# Antibody variants against a DUF5666 domain-containing protein

The target was a DUF5666 domain-containing protein from Chromobacteriaceae.

Target sequence: MKHLKQASLLAIAMFAFCHAAWAAKPIEVGEDGETRIVLSGTVVGPVQSGSKADGTFFKAFHLKLAQALRFDDGGSCGEQELRSLPLNQGDMARYQGKRIQVRAKVFCQENRTGSYHLSDIEVL

Starting antibody Fv, with VH and VL each numbered sequentially: VH: QVQLQQWGAGLLKPSETLSLTCAVYGGSFRGQAYSWIRQPPGKGLEWIGEIFSSGSTNYNPSLKSRVTMSVDTSKNQFSLKVSSVTAADTAVYFCARPGDDFPTMGVWGKGTTVTVSS VL: QSVLTQPPSASGTPGQRVSISCSGSSSNIDDDSVWWYQQLPGTAPKLLIFVNDYRPSGVPDRFSGSKSGTSASLAISGLRSEDEADYYCAASDDSLDMIVFGTGTKVTVL

Folding the sequences together gives this model.
């Protein structure tokens, strides 16, 4: 295929190979909850989950991604490959069914889902 | 791409405990909501509950007293137990998880037929 | 007891349009999205529609959904013999804190 990496290491490594599978590292998520990313996706949901009695209940819209992305906080959530993330912010209903781009914080929600959520969301 | 394979005992006597397991292939196990659904012969679908890879659960209130779900992250598996079964628990049992399009029950296992004898 | 009510059956000839209603309440369909499953005989359900009217990859555009108030509808245009199946709506229910399925509709192609 377009893998010429057995030819000259220099010419291949300049930029074509930074997208190779062996260069695909997870998006690093800081434990301080301040990691920001830009994502595009379709707003789906809402979906409710958890229990009011346990304090784990939430109902949220999700940002459905066109391609799975890998995230890793090196901690509680660890490495995960996700096709959607909860939009942990109110007033997302007006975007239901629409494709949007957001700049948002990503953080591990240890106590509810054990998964990465988006917060402090700016629709671009 | 993501696939589910499920197994467990198909024939039970009244008062026994139903135990089913579902394994996840071709996708990340963590960060997902895992569901069990059942369908009695000739009848509709009934949601039993869900468990996240964190172990957090939400059960159908009508079944909650008899249902326990668990995850085994090291094996990419989740399990269902239903205690004190009766003939009313005879059904096909499905496991499910999110797929590419929707954040719940988008990918389903093939089902396990469970019969509770009289 | 069923929270989402569907007609038990619907039928049409090839090429016709068939509609399936899903009647819910203020605790589910009114505030939440509806999604739909197709279940071919002897198989597991397959996601057909999500977010009221969106189709997963691979689902033909002759399947469409809509929602108004406490009710939702699935329409199959250009009916084909392969559409003969059971169809279920689903939604979250805020009162029960669970996901609920409709009673199911058997579609027959005449």
């Amino acid at each position: 295929m377009k893998h010429l990496k057995q030819a000259s290491l220099l010419a291949i490594a300049m930029f074509a190979f930074c997208h190779a599978a062996w260069a695909a590292k997870p998006i690093e998520v800081g434990e301080d909850g301040e990691t920001r990313i830009v994502l595009s996706g379709t707003v789906v949901g809402p979906v409710q989950s958890g229990s009011k009695a346990d304090g784990t209940f939430f109902k949220a819209f999700h940002l459905k991604l066109a391609q799975a992305l890998r995230f890793d906080d090196g901690g509680s959530c660890g490495e995960q490959e996700l096709r959607s993330l909860p939009l942990n912010q109110g007033d997302m209903a007006r975007y239901q069914g629409k494709r949007i781009q957001v700049r948002a914080k990503v953080f591990c929600q240890e106590n509810r889902t054990g998964s990465y959520h988006l917060s402090d969301i700016e629709v671009l | 791409q993501v696939q589910l394979q499920q197994w467990g005992a198909g024939l039970l006597k009244p008062s026994e405990t139903l135990s089913l397991t579902c394994a996840v292939y071709g996708g990340s196990f963590r960060g997902q909501a895992y569901s069990w659904i059942r369908q009695p012969p000739g009848k509709g679908l009934e949601w039993i509950g869900e468990i996240f890879s964190s172990g957090s659960t939400n059960y159908n209130p009508s079944l909650k007293s008899r249902v326990t779900m668990s995850v085994d992250t090291s094996k990419n598996q989740f399990s269902l137990k239903v205690s004190s079964v009766t003939a009313a628990d005879t059904a096909v049992y499905f496991c499910a998880r999110p797929g590419d399009d929707f954040p719940t029950m988008g990918v389903w296992g093939k089902g396990t037929t469970v019969t509770v004898s009289s | 007891q069923s929270v989402l009510t569907q007609p038990p059956s619907a039928s049409g000839t090839p090429g016709q349009r068939v509609s399936i209603s899903c009647s819910g309440s203020s605790s589910n369909i009114d505030d939440d999205s509806v999604w739909w499953y197709q279940q071919l005989p002897g198989t597991a359900p397959k996601l057909l529609i999500f977010v009221n009217d969106y189709r997963p990859s691979g689902v033909p555009d002759r399947f469409s959904g809509s929602k108004s108030g406490t009710s939702a509808s699935l329409a199959i245009s250009g009916l084909r013999s392969e559409d003969e199946a059971d169809y279920y709506c689903a939604a979250s229910d805020d009162s029960l804190d669970m996901i609920v399925f409709g009673t199911g509709t058997k579609v027959t192609v005449l």

Every structure and outcome here reflects a computed view of the interface, not a laboratory measurement.

1. The first round introduced VH S54T/S56R in CDR-H2 and was predicted to give much tighter binding. VH Ser56 had only grazed the target, whereas the longer arginine hydrogen-bonded to the backbone of target Asn111. VH Thr54, like the serine before it, lay lightly against target Glu110 to Gly114. Neither mutation could be credited separately, and both entered the running best.

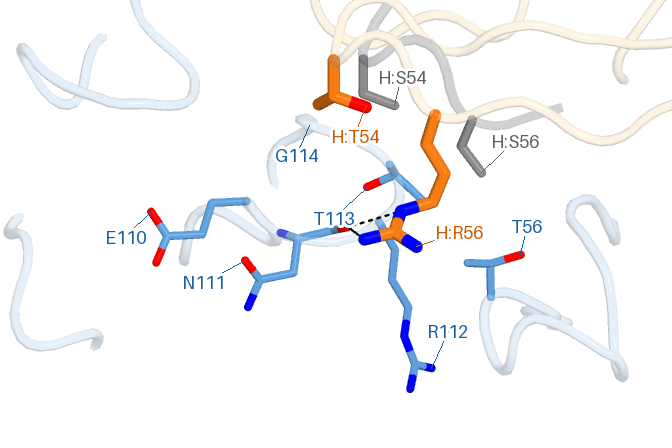
VH S54T/S56R beside target Thr56 and Glu110 to Gly114, with old side chains gray, new ones orange and target residues blue. Throughout, dashed lines are the polar contacts of just the one model drawn; the description keeps to bonds found in a majority of the models.

2. VH Q32L/N58H with VL D97I was computed to be strongly unfavorable and was dropped. VH Gln32 had made little contact, but VH Asn58 had hydrogen-bonded to the backbone of target Gly50, and VL Asp97 to target Ser51, Lys52 and Ala53. The variant could not be placed reliably. An isoleucine side chain cannot form hydrogen bonds, so a weaker hold on this loop was one possible cause.

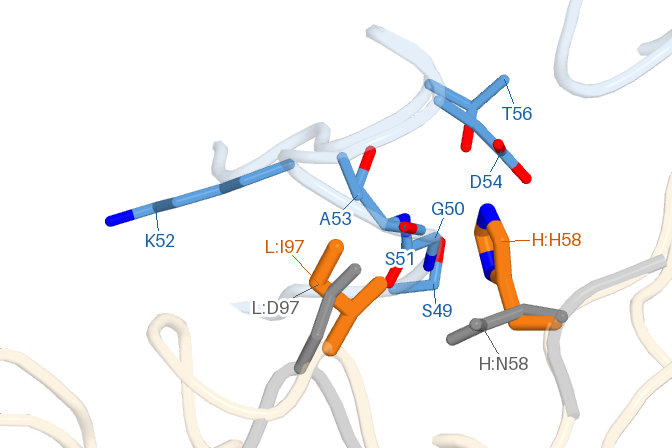
VL D97I and VH N58H, laid onto the earlier design's pose, near target Ser49 to Asp54 and Thr56.

3. VL D53N, alone in CDR-L2, was expected to enhance affinity greatly and joined the running best. Neither side chain had a steady partner on the target, so direct contacts did not explain the gain. Asparagine keeps roughly the shape of aspartate without its negative charge, which suggested an electrostatic effect or a change in the loop's conformation.

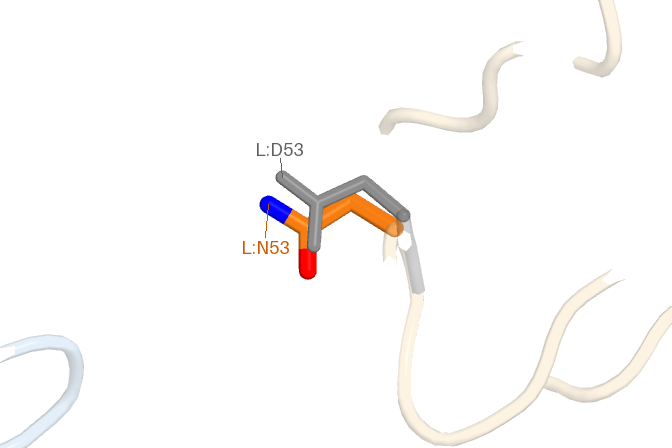
VL D53N, with the old binder laid onto the new pose and no target residue near enough to draw.

4. With VH R30L/G31H/R56K, the antibody was predicted to bind far more weakly, and the running best stood. No dependable model of the complex emerged. VH Arg30 had hydrogen-bonded to the backbone of target Gly75 and Cys77, which a leucine side chain cannot do. Histidine may also have crowded the spot where VH Gly31 skimmed the target, while lysine replaced a VH Arg56 that had rested on target Thr56 and Arg112.

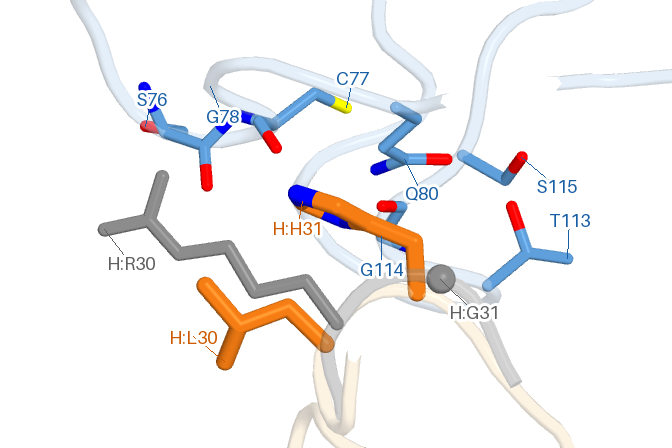
VH R30L/G31H, laid onto the earlier design's pose, near target Cys77, Gln80 and Thr113 to Ser115.

5. VH Q32G/R56S was predicted to be highly deleterious and was not kept. VH Gly32 gained a backbone-to-backbone hydrogen bond with target Thr113, which the glutamine had only brushed. VH Ser56 lacked the arginine's packing against target Thr56 and Arg112, and VH Arg30 lost its hold on target Cys77. This round alone could not divide the blame.

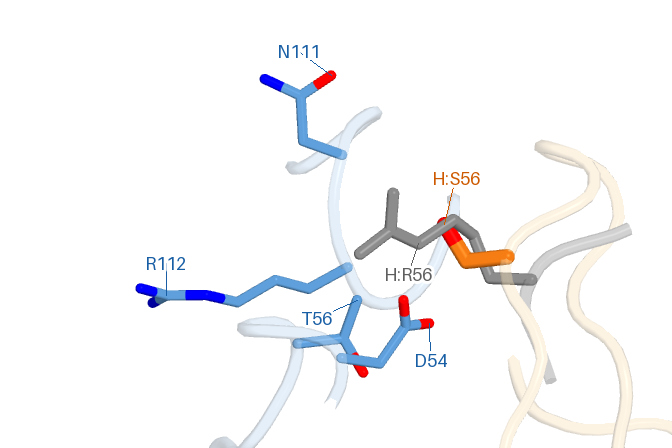
VH R56S with target Asp54, Thr56, Asn111 and Arg112.

6. Combining VH R30Y/G31V with VL N52L was expected to reduce affinity sharply, and all three were discarded. VH Tyr30 leaned on target Gln80 instead of bonding to the backbone of target Gly75 and Cys77. VH Val31 scarcely reached target Thr113, VH Phe52 lost its packing there, and VL Leu52 found no steady contact. As in round 4, either the lost arginine or the added bulk beside it may have mattered.

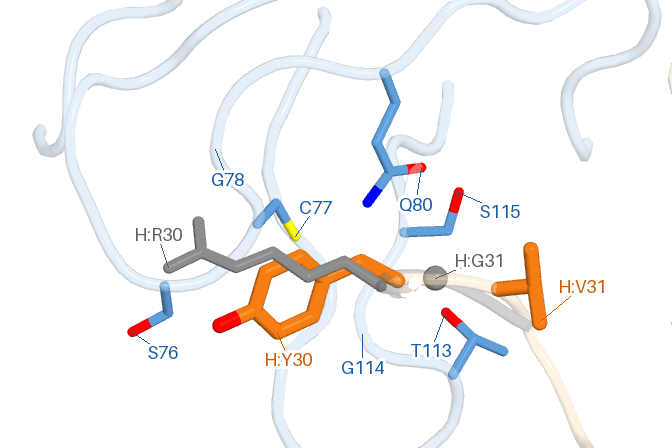
VH R30Y/G31V near target Ser76 to Gly78, Gln80 and Thr113 to Ser115.

7. VH Q32G by itself was computed to be very unfavorable, so the glutamine stayed. The backbone bond to target Thr113 appeared as in round 5, along with a salt bridge from VH Asp101 to target Arg83. These added contacts did not account for the result; perhaps glycine left CDR-H1 too flexible or poorly supported. This mutation could therefore have been enough to cause the loss in round 5.

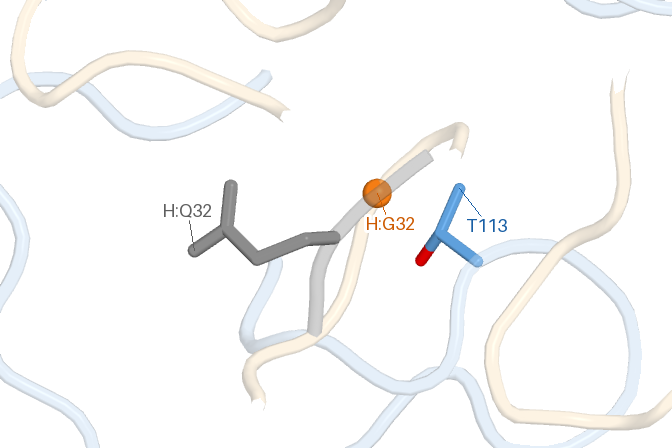
VH Q32G next to target Thr113.

8. The VL D32N/V51L/S92D variant was predicted to bind much more weakly and was set aside. VL Asn32 gained a hydrogen bond to target Lys59, and VL Asp92 lay against target Gln48 as the serine had. VL Leu51 kept the valine's contact with target Val44 but not with Gly45, and VH Thr54 lost the packing it had by then made on target Arg112. These modest shifts pointed to no single cause.

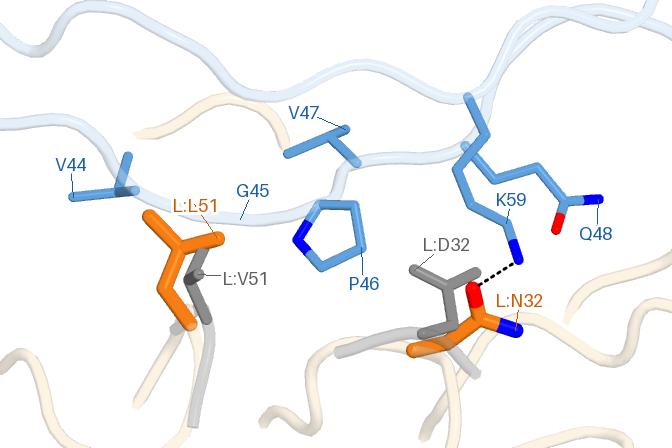
VL D32N/V51L with target Val44 to Gln48 and Lys59.

9. For VH R56K/F102L, the predicted effect was strongly deleterious, leaving the running best unchanged. In CDR-H3, VH Phe102 had covered target Val44, Val47, His62 and Ser84. Leucine reached target Lys64 but lost both valines, suggesting that the broad aromatic ring suited this strand surface better. VH Lys56 also lost the arginine's packing on target Arg112, so the leucine was not necessarily the only cause.

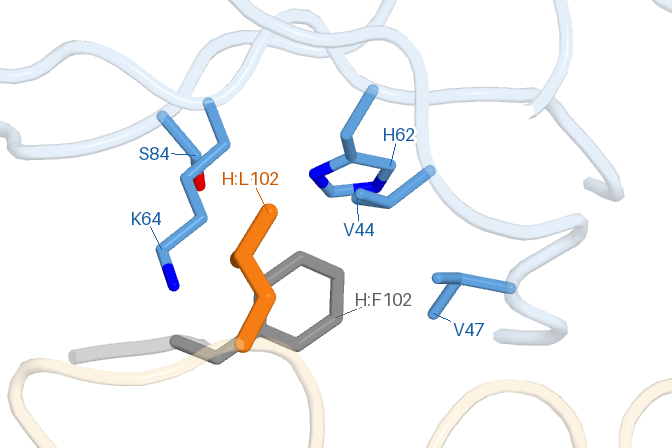
VH F102L among target Val44, Val47, His62, Lys64 and Ser84.

10. VL D32F/S33G/S92K was expected to reduce affinity greatly and was rejected. VL Phe32 gained packing against target Gln48, Phe57 and Lys59, and VL Lys92 still touched target Gln48. Glycine, however, gave up the hydrogen bonds from VL Ser33 to the backbone of target Gly45 and Pro46, and VH Arg30 let go of target Cys77. The new packing may have been a poor exchange for these polar contacts.

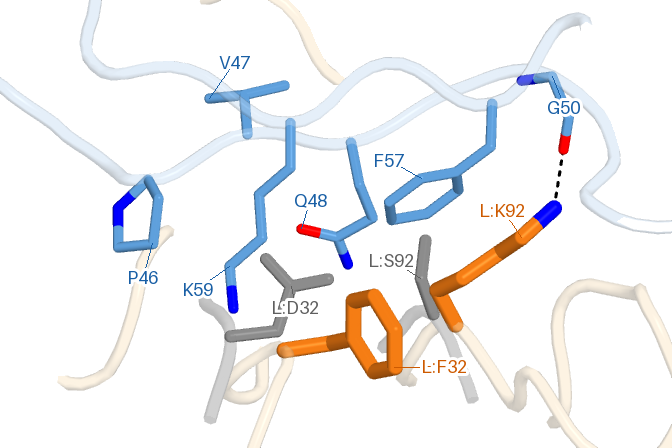
VL D32F/S92K near target Pro46 to Gln48, Gly50, Phe57 and Lys59.

11. VH R56S/G106Y together with VL S92D was computed to be highly unfavorable and was not carried forward. The variant's placement was too uncertain for its contacts to be read. VH Gly106 had made no steady target contact, so any harm from tyrosine may have come through reshaping CDR-H3. As in round 8, VL S92D also put a charge where serine had met target Gln48.

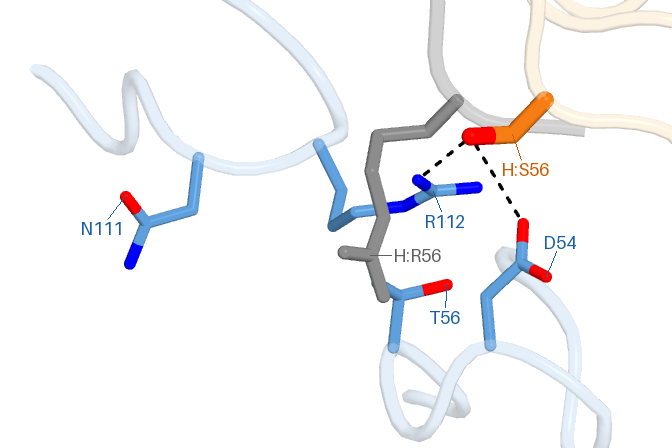
VH R56S alongside target Asp54, Thr56, Asn111 and Arg112.

12. The single CDR-L3 mutation VL D93T was predicted to make binding much weaker, and the aspartate was retained. Both residues only grazed target Gln48, which offered no local explanation. Farther away, VH Arg56 gained a salt bridge to target Asp54, while VH Arg30, Thr54 and Asn58 lost packing. VL Asp93 may thus have helped set the shape of its loop or the angle of docking.

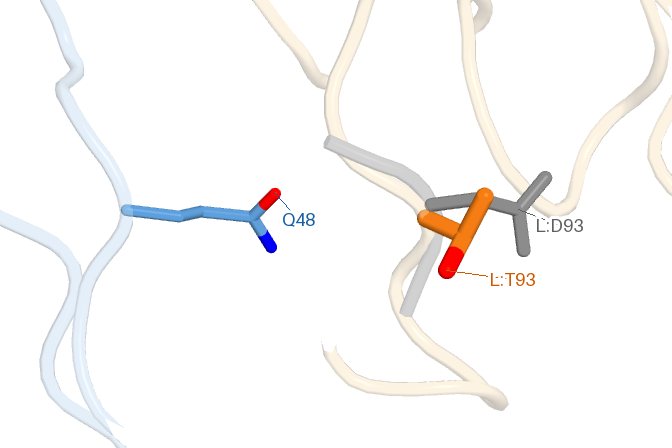
VL D93T beside target Gln48.

13. VH R56S with VL D30G/I99K was predicted to be beneficial and became the running best. VH Ser56 still packed against target Arg112, and neither VL position had steady target contact before or after. Elsewhere, VH Asp101 paired with target Arg83 and VL Tyr54 settled on target Lys64, although VH Arg30 and VL Asp97 lost some contact. No one mutation could take the credit, but VH Arg56 was evidently dispensable in this combination.

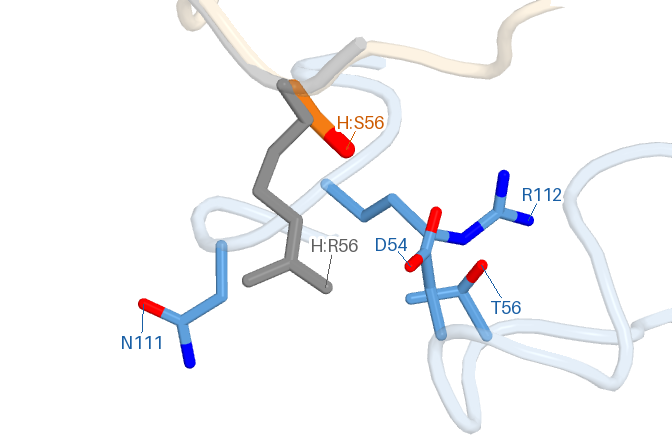
VH R56S shown with target Asp54, Thr56, Asn111 and Arg112.

14. A large reduction in affinity was expected from VL D32N/K99T, and neither mutation was kept. The salt bridge from VL Asp32 to target Lys59 became a hydrogen bond, plausibly a weaker attraction, and VL Trp35 and Tyr54 lost packing on target Val47 and Lys64, respectively. VL residue 99 still had no steady target contact, though it might have acted indirectly.

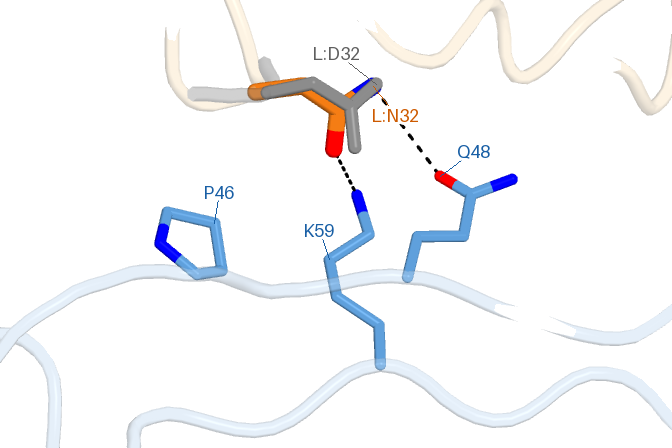
VL D32N with target Pro46, Gln48 and Lys59.

15. Pairing VH S56Y with VL D97L was computed to be unfavorable, so the running best held. VH Tyr56 kept contact with target Arg112 and added a hydrogen bond to the backbone of target Ser51. VL Leu97 lay against target Gly55 and Phe57, without the aspartate's bonds to the backbone of target Lys52 and Ala53. The salt bridge from VH Lys64 to target Asp54 also disappeared, and these polar losses may have outweighed the gains.

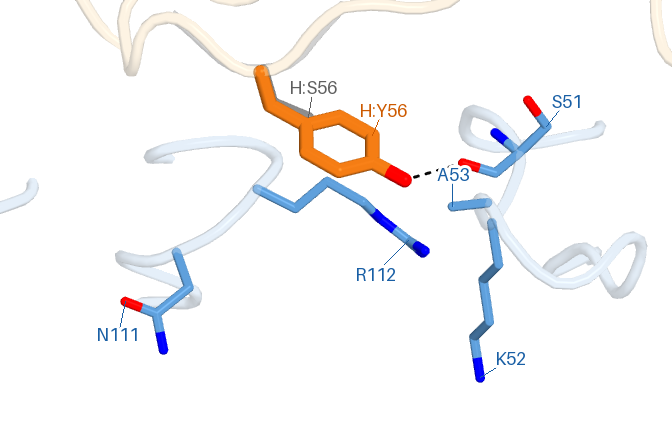
VH S56Y near target Ser51 to Ala53, Asn111 and Arg112.

16. VH S53A with VL S33I/D94P was predicted to be strongly deleterious and was discarded. VL Pro94 gained a backbone hydrogen bond to target Lys52 but forfeited the aspartate's salt bridge to target Lys59. VL Ile33 replaced the serine's bond to target Gly45 with packing, and VH Ala53 lost a faint contact with target Thr113. Giving up polar contacts in VL was a plausible cause, though VH also lost contacts with target Gly50, Arg83 and Arg112.

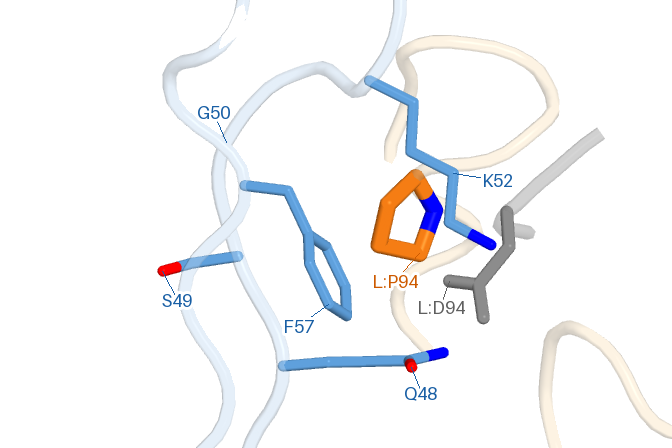
VL D94P, with the old binder laid onto the new pose, near target Gln48 to Gly50, Lys52 and Phe57.

The best design overall came from round 13 and was predicted to bind far more tightly than the start. It carried VH S54T and VL D30G/D53N/I99K, with VH position 56 back at serine.

Final sequence: VH: QVQLQQWGAGLLKPSETLSLTCAVYGGSFRGQAYSWIRQPPGKGLEWIGEIFSTGSTNYNPSLKSRVTMSVDTSKNQFSLKVSSVTAADTAVYFCARPGDDFPTMGVWGKGTTVTVSS VL: QSVLTQPPSASGTPGQRVSISCSGSSSNIGDDSVWWYQQLPGTAPKLLIFVNNYRPSGVPDRFSGSKSGTSASLAISGLRSEDEADYYCAASDDSLDMKVFGTGTKVTVL

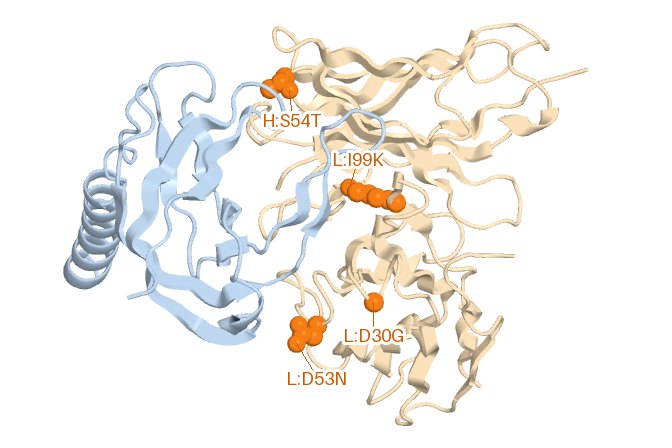
The whole final complex, with the target pale blue, the binder pale orange and side chains that differ from the start as orange spheres.

On the target's strands, the predictions favored aromatic and hydrophobic cover. VH Phe102 spanned target Val44, Val47, His62 and Ser84, supported by VL Trp35, Val51 and Tyr54. The target's basic residues were best matched with acids: VL Asp32 and Asp94 at target Lys59, and VH Asp101 at target Arg83.

On the target's loops, the predictions favored side chains that could hydrogen-bond to backbone. These were VH Arg30 at target Gly75, VH Thr54 at target Arg112, VL Ser33 at target Gly45 and Pro46, and VL Asp97 at target Lys52 and Ala53. These preferences, like those on the strands, were inferred from modelled contacts and combined mutations.

The clearest single-mutation evidence came from positions with little or no target contact, where the predictions favored asparagine over aspartate at VL 53, glutamine over glycine at VH 32, and aspartate over threonine at VL 93. They also argued against combinations that enlarged VH Gly31, removed an acid facing target Lys59, or traded a backbone-binding side chain for a hydrophobic one, even when new contacts appeared.